# Fitting an antibody Fv to an IS402-like domain protein from Luteibacter

The target was an insertion element IS402-like domain-containing protein from Luteibacter, and the chain shown may be only one domain of it. The binder was an antibody Fv, with the heavy-chain variable domain called HC and the light-chain variable domain called LC. Residues are numbered sequentially along each chain. Nothing here was measured at the bench: every structure and every effect on binding is a computed prediction.

Target sequence: MINDELWQQLAESLPGVPWGRKLHGKRDRAVFEVMAYLAVNGGHWFDVAPGGAGPSGLLCWRRYLAWREAGAWPELWRTLHAGLLAMGHGVAPRVPGHAVADMAPASFWASQRRSDAVAEAAG

Starting design: VH: QVQLQQPGTDLVKPGASVKLSCKASGYTDTFNFFHWVKQRPGQGLEWIGNILSGFGEVNQNEKFKNKATLTVDKSSSTAYMHLSSLTSEDSAVYYCAIRLNGVDYWGQGTTLTVSS VL: DIVMTQSQKFMSTSVGDRVSVTCKASQNIGHLLAWYQQKPGQSPKALIYSASNRASGVPDRFTGSGSGTDFTLTISDVQSEDLTEYFCEQKYNGIPTFGGGTKLEIK

The starting design did not settle into a pose that could be trusted. Its loops could not be assigned reliable partners on the target, so the first comparisons began without a dependable map of the interface. Each mutant below was compared with the best design so far, the baseline, and replaced it only if it was predicted to bind better.

## HC Phe31→Asp

HC Phe31 lies in CDR-H1. In the baseline its position was too uncertain to name a target partner. The change replaced a large aromatic ring with a small, negatively charged side chain.

Under HC Phe31→Asp, the predicted affinity of this binder did not move, at least not appreciably, and the baseline stayed. In the mutant's model, HC Asp31 lay against the target's Trp61. An acid probably gains little from a mostly nonpolar indole, which would fit the flat result.

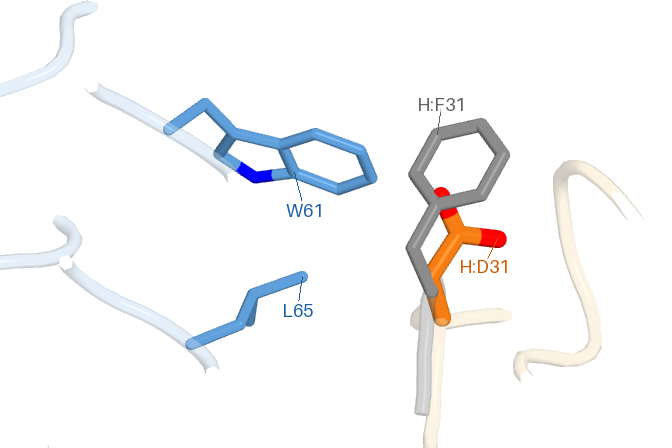
Close-up of HC Phe31→Asp near the target's Trp61 and Leu65, with the old side chain gray, the new one orange and the target's residues blue. The close-ups each come from a single predicted structure, whose polar contacts are dashed; the text follows the consensus of the predictions, so the two can differ.

## HC Leu52→Tyr/HC Phe55→Trp/LC Gly94→Tyr

This mutant enlarged three loop positions at once: two in CDR-H2 and one in CDR-L3. None of the original residues had a dependable contact in the baseline.

Effect on predicted affinity, HC Leu52→Tyr/HC Phe55→Trp/LC Gly94→Tyr: detrimental. The baseline was kept. The new aromatic residues had no reliable placement either, so the model offers no structural reason, and the loss cannot be assigned to any one of the three.

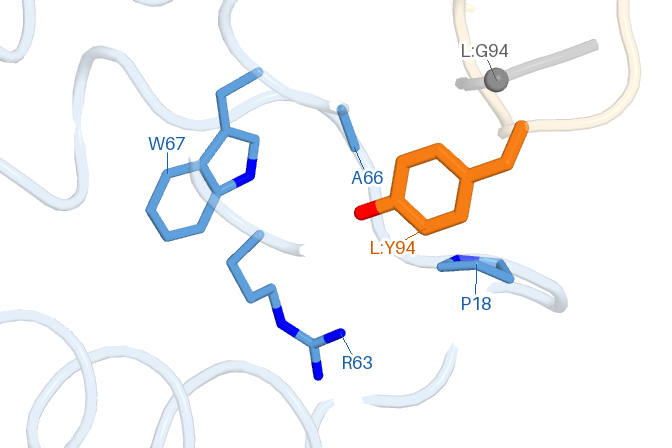
Close-up of LC Gly94→Tyr with the target's Pro18, Arg63, Ala66 and Trp67.

## HC Asn59→Asp

HC Asn59 sits toward the end of CDR-H2, and its surroundings in the baseline were still unresolved. The change kept the side chain's size almost constant but gave it a negative charge.

With HC Asn59→Asp introduced, the predicted affinity of the binder for the target fell, and the baseline stood. HC Asp59 could not be placed with confidence. The added charge may have been unwelcome, but no contact confirms that.

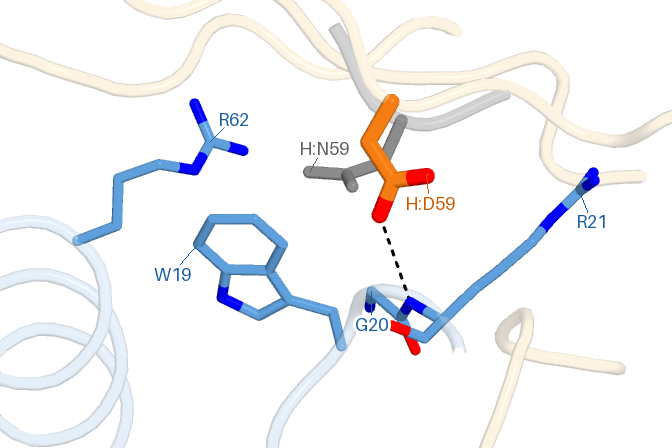
Close-up of HC Asn59→Asp with the target's Trp19, Gly20, Arg21 and Arg62, the old binder laid onto the new pose.

## HC Phe31→Tyr/HC Asn59→Tyr

Here the same CDR-H1 and CDR-H2 positions were changed together. Phe31 to Tyr is a mild change that adds a hydroxyl; Asn59 to Tyr is a much larger one, from a compact amide to an aromatic ring. Neither original residue had a dependable partner.

Predicted effect: HC Phe31→Tyr/HC Asn59→Tyr in the binder — weakens binding to the target. The baseline remained in place. Neither tyrosine had a trustworthy position, so the cause stays open and the two changes cannot be separated.

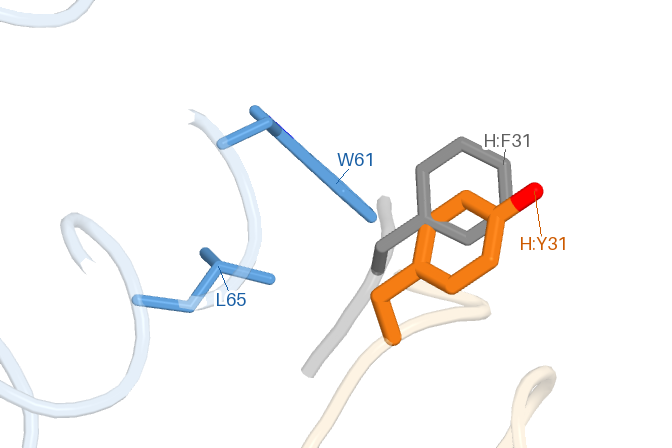
Close-up of HC Phe31→Tyr with the target's Trp61 and Leu65.

## HC Phe31→Gly/HC Ser53→Ile

This mutant removed the side chain at position 31 of CDR-H1 and placed a branched, greasy one at position 53 of CDR-H2. Both original residues were still without a reliable partner.

My guess, following the model, is that HC Phe31→Gly/HC Ser53→Ile strengthens binding, and the double mutant became the new baseline. Contacts could now be read: the backbone of HC Gly31 hydrogen-bonded to the target's Arg68, while HC Ile53 made no lasting contact. Losing the bulky ring may have let the backbone come close to Arg68, but the changes were made together, so the gain belongs to the pair.

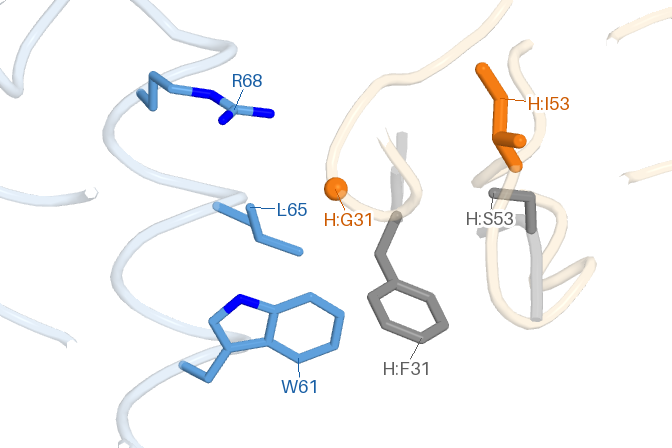
Close-up of HC Phe31→Gly/HC Ser53→Ile with the target's Trp61, Leu65 and Arg68.

## HC Phe33→Lys

HC Phe33, also in CDR-H1, packed against the target's Trp19 and Glu69 in the new baseline. The change swapped its ring for a long, positively charged chain.

Judged against the running best, HC Phe33→Lys conferred diminished predicted binding to the target, so the baseline was retained. HC Lys33 still lay against Glu69 but no longer against Trp19. Elsewhere, HC Phe55 gained packing on the target's Phe46, while the HC Arg99 side chain lost its hydrogen bond to the backbone of Glu69 and the LC Gly94 backbone lost its hydrogen bond to Trp19. A positive charge beside Glu69 apparently did not make up for the missing aromatic surface.

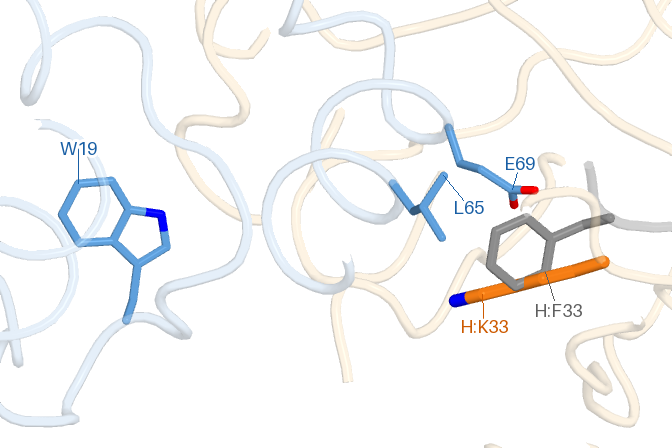
Close-up of HC Phe33→Lys with the target's Trp19, Leu65 and Glu69.

## LC Tyr92→Ser

LC Tyr92 lies in CDR-L3. In the baseline it packed on the target's Pro15 and Gly16, and its backbone hydrogen-bonded with the backbone of Gly16. Serine is far smaller and has no ring.

Under LC Tyr92→Ser, the predicted affinity of this binder moved sharply downward, and the baseline stayed. HC and LC loops aside, the changed residue itself could no longer be placed with confidence. Serine is probably too small and polar to replace an aromatic ring against proline.

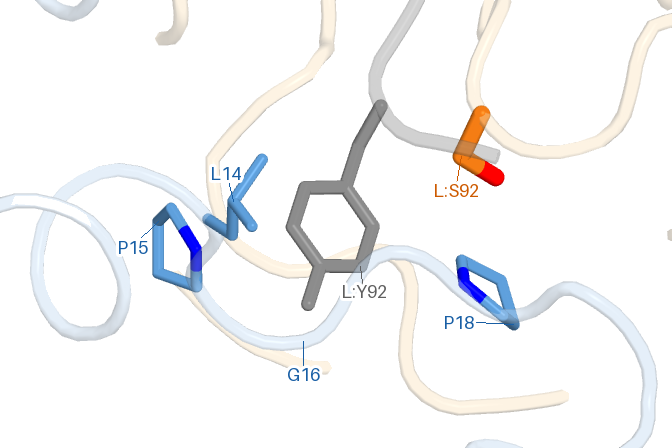
Close-up of LC Tyr92→Ser with the target's Leu14, Pro15, Gly16 and Pro18.

## HC Gly31→Met

In the baseline HC Gly31 touched the target through its backbone hydrogen bond to Arg68. Methionine brought back a long, flexible, nonpolar side chain.

Effect on predicted affinity, HC Gly31→Met: detrimental. The baseline was unchanged. HC Met31 kept the backbone hydrogen bond and also packed on the target's Trp61. HC Asn32 gained a hydrogen bond to Arg68 and LC Ile95 gained packing on Pro18. Against that, HC Phe33 and HC Asn59 both left Trp19, and HC Arg99 lost its hydrogen bond to the backbone of Glu69. The new nonpolar contact seems not to have repaid those losses.

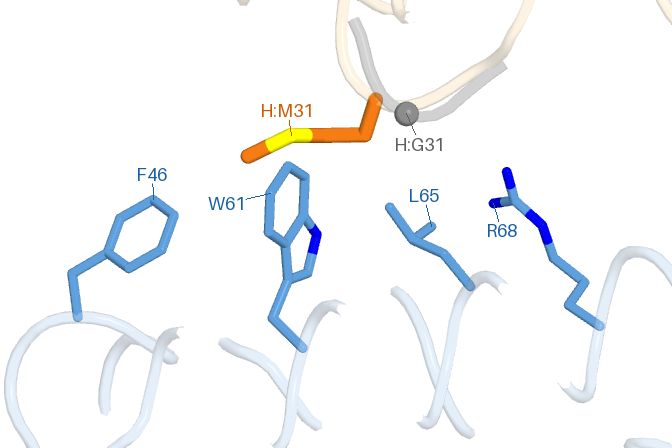
Close-up of HC Gly31→Met with the target's Phe46, Trp61, Leu65 and Arg68.

## HC Asn50→Tyr

HC Asn50, in CDR-H2, only grazed the target's Trp19 in the baseline. Tyrosine offered a much larger aromatic side chain.

With HC Asn50→Tyr introduced, the predicted affinity of the binder for the target fell, and the baseline held its place. HC Tyr50 made only a slight contact, now with Glu69. HC His35 gained packing on Glu69, and the HC Asn101 side chain gained a hydrogen bond to the backbone of Arg68. HC Phe33 lost Trp19, however, and HC Arg99 lost both its packing on Glu69 and its hydrogen bond to that residue's backbone. The added bulk probably disturbed its neighbors more than it helped.

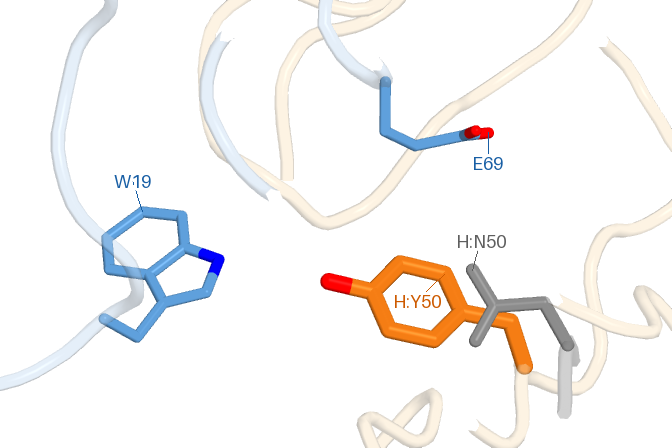
Close-up of HC Asn50→Tyr with the target's Trp19 and Glu69.

## HC Glu57→Asp

HC Glu57, in CDR-H2, formed a salt bridge with the target's Arg62. Aspartate carries the same negative charge on a side chain one carbon shorter.

Predicted effect: HC Glu57→Asp in the binder — strengthens binding to the target. This mutant became the new baseline. HC Asp57 kept the salt bridge, and HC Asn32 gained a hydrogen bond to Arg68, while HC Arg99 lost its packing on Glu69 and its hydrogen bond to the backbone there. Keeping the charge opposite Arg62 makes sense, but the contacts do not explain why the shorter acid came out ahead.

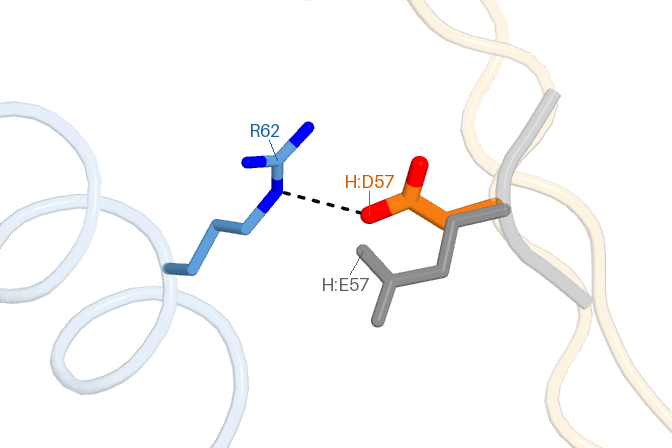
Close-up of HC Glu57→Asp with the target's Arg62, the old binder laid onto the new pose.

## LC Gly30→Asn/LC Lys91→Arg/LC Pro96→Asn

This mutant changed one residue in CDR-L1 and two in CDR-L3. LC Lys91 packed on the target's Ala70; LC Gly30 and LC Pro96 had no lasting contact.

My guess, again from the model, is that LC Gly30→Asn/LC Lys91→Arg/LC Pro96→Asn strengthens binding, and the triple mutant was carried forward as the baseline. LC Arg91 stayed on Ala70, LC Asn30 lightly touched Glu12, Ser13 and Leu14, and LC Asn96 touched nothing steadily. The whole pose also shifted: HC His35 gained packing on Glu69, while HC Leu52 lost Trp61 and HC Asn59 lost Trp19. With three changes and a moved pose, no single residue can be given the credit.

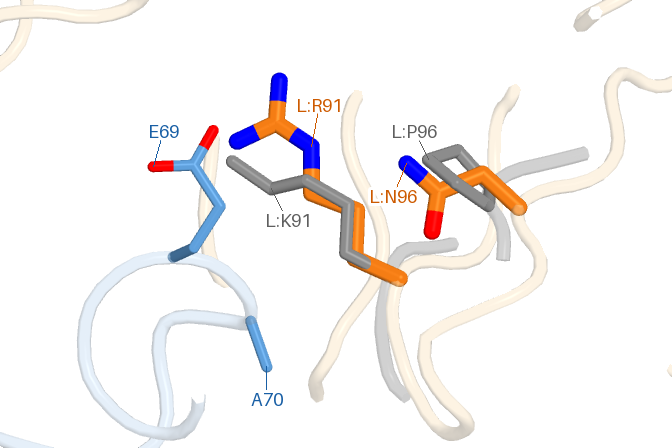
Close-up of LC Lys91→Arg/LC Pro96→Asn with the target's Glu69 and Ala70.

## HC Gly31→Phe/HC Gly54→Ala

In this baseline HC Gly31 still held Arg68 through its backbone, and HC Gly54 in CDR-H2 had no steady contact. The changes restored an aromatic ring at 31 and added a single methyl group at 54.

Judged against the running best, HC Gly31→Phe/HC Gly54→Ala conferred no clear change in predicted binding to the target, and the baseline stayed. HC Phe31 packed on the target's Trp61 and Leu65 and kept the backbone hydrogen bond, HC Ala54 reached nothing, and LC Ser50 lost its side-chain hydrogen bond to the backbone of Gly71. The added packing and the lost hydrogen bond may roughly have offset each other.

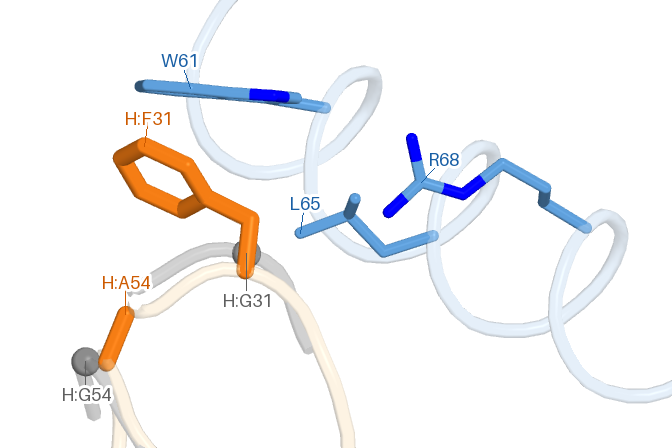
Close-up of HC Gly31→Phe/HC Gly54→Ala with the target's Trp61, Leu65 and Arg68.

## HC Gly31→Ile/HC Phe33→Arg/HC Asp57→Thr

All three original residues were in contact with the target: HC Gly31 with Arg68 through its backbone, HC Phe33 with Leu65 and Glu69 by packing, and HC Asp57 with Arg62 through a salt bridge.

Under HC Gly31→Ile/HC Phe33→Arg/HC Asp57→Thr, the predicted affinity of this binder moved far downward, and the baseline was kept. None of the three new residues could be placed reliably. Threonine has no charge with which to pair with Arg62, which probably contributed, but the shares of the three changes cannot be separated.

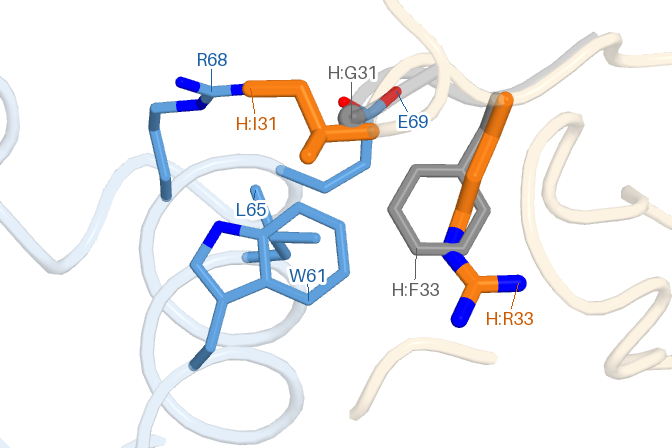
Close-up of HC Gly31→Ile/HC Phe33→Arg with the target's Trp61, Leu65, Arg68 and Glu69, the mutant laid onto the earlier design's pose.

## HC Arg99→Ile

HC Arg99, in CDR-H3, made only a light contact with the target's Glu69 in this baseline. Isoleucine replaced its positive charge with a nonpolar branched chain.

Effect on predicted affinity, HC Arg99→Ile: detrimental. The baseline stood. HC Ile99 touched Glu69 just as lightly, the HC Asn101 side chain gained a hydrogen bond to the backbone of Arg68, and HC Phe55 lost its packing on Leu58. The likely cost was the loss of a positive charge next to an acidic residue.

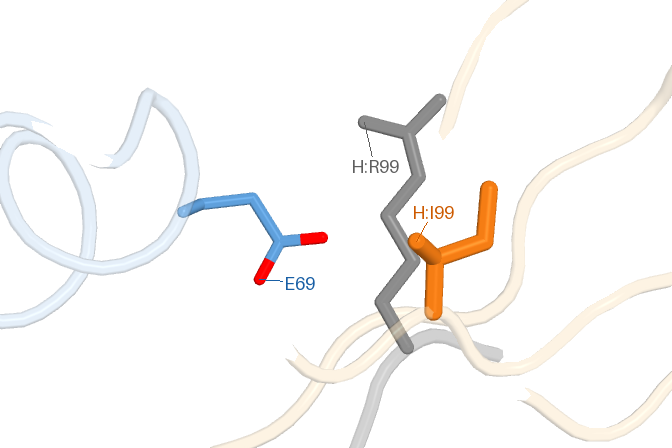
Close-up of HC Arg99→Ile with the target's Glu69.

## HC Gly54→Ile/HC Asp104→Thr

Neither HC Gly54 in CDR-H2 nor HC Asp104 in CDR-H3 had a steady contact in the baseline. The first change added a sizable nonpolar side chain; the second removed a negative charge.

With HC Gly54→Ile/HC Asp104→Thr introduced, the predicted affinity of the binder for the target rose, and this mutant replaced the baseline. HC Ile54 packed on the target's Trp61, while HC Thr104 still touched nothing steadily. HC Arg99 now packed on Glu69, formed a salt bridge with it and hydrogen-bonded to its backbone. HC Phe55 lost Leu58, and LC Ser50 lost its hydrogen bond to the backbone of Gly71. Nonpolar packing on Trp61 is a plausible source of the gain, though the paired change at 104 leaves some doubt.

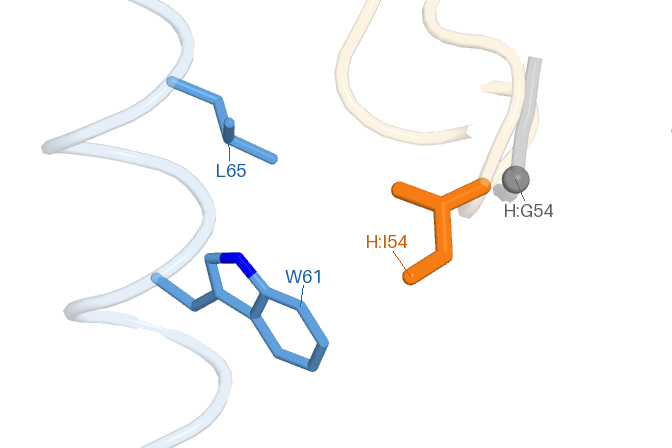
Close-up of HC Gly54→Ile with the target's Trp61 and Leu65.

## The best design

The HC Gly54→Ile/HC Asp104→Thr mutant was the overall best. It was predicted to bind far better than the starting design, and its modelled interface was confident.

Final design: VH: QVQLQQPGTDLVKPGASVKLSCKASGYTDTGNFFHWVKQRPGQGLEWIGNILIIFGDVNQNEKFKNKATLTVDKSSSTAYMHLSSLTSEDSAVYYCAIRLNGVTYWGQGTTLTVSS VL: DIVMTQSQKFMSTSVGDRVSVTCKASQNINHLLAWYQQKPGQSPKALIYSASNRASGVPDRFTGSGSGTDFTLTISDVQSEDLTEYFCEQRYNGINTFGGGTKLEIK

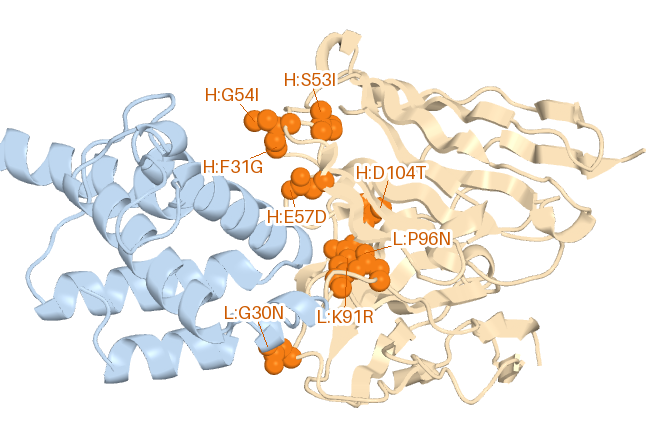
The whole final complex, with the target pale blue, the binder pale orange and the side chains that differ from the start shown as orange spheres.

## What this target wants from a binder

The predictions favor a heavy chain that matches the charges along the target's helices. HC position 57 wants an acid opposite Arg62, with aspartate preferred to glutamate. HC position 99 wants arginine beside Glu69; isoleucine was predicted to be weaker.

Around those charges, the heavy chain needs nonpolar surface. HC Phe33 packs on Leu65 and Glu69, and lysine there was predicted to cost affinity; arginine appeared only in a triple mutant that fared far worse. HC Ile54 and HC Phe55 cover Trp61, although the benefit of Ile54 was seen only alongside the change at 104. At HC position 31, glycine's backbone reaches Arg68. Methionine was predicted to be worse and phenylalanine, tested with a change at 54, about equal, so extra packing there is not a dependable gain.

On the light chain, LC Tyr92 is the clearest requirement: an aromatic ring against Pro15 and Gly16, not a small polar residue. LC Arg91 on Ala70 suits the best design, but its own contribution was never isolated. LC Leu32 and LC Ile95 add nonpolar contacts that were not tested by substitution.

The main things to avoid are tyrosine at HC position 50, an acid at HC position 59, and any change that removes the charge facing Arg62 or Glu69.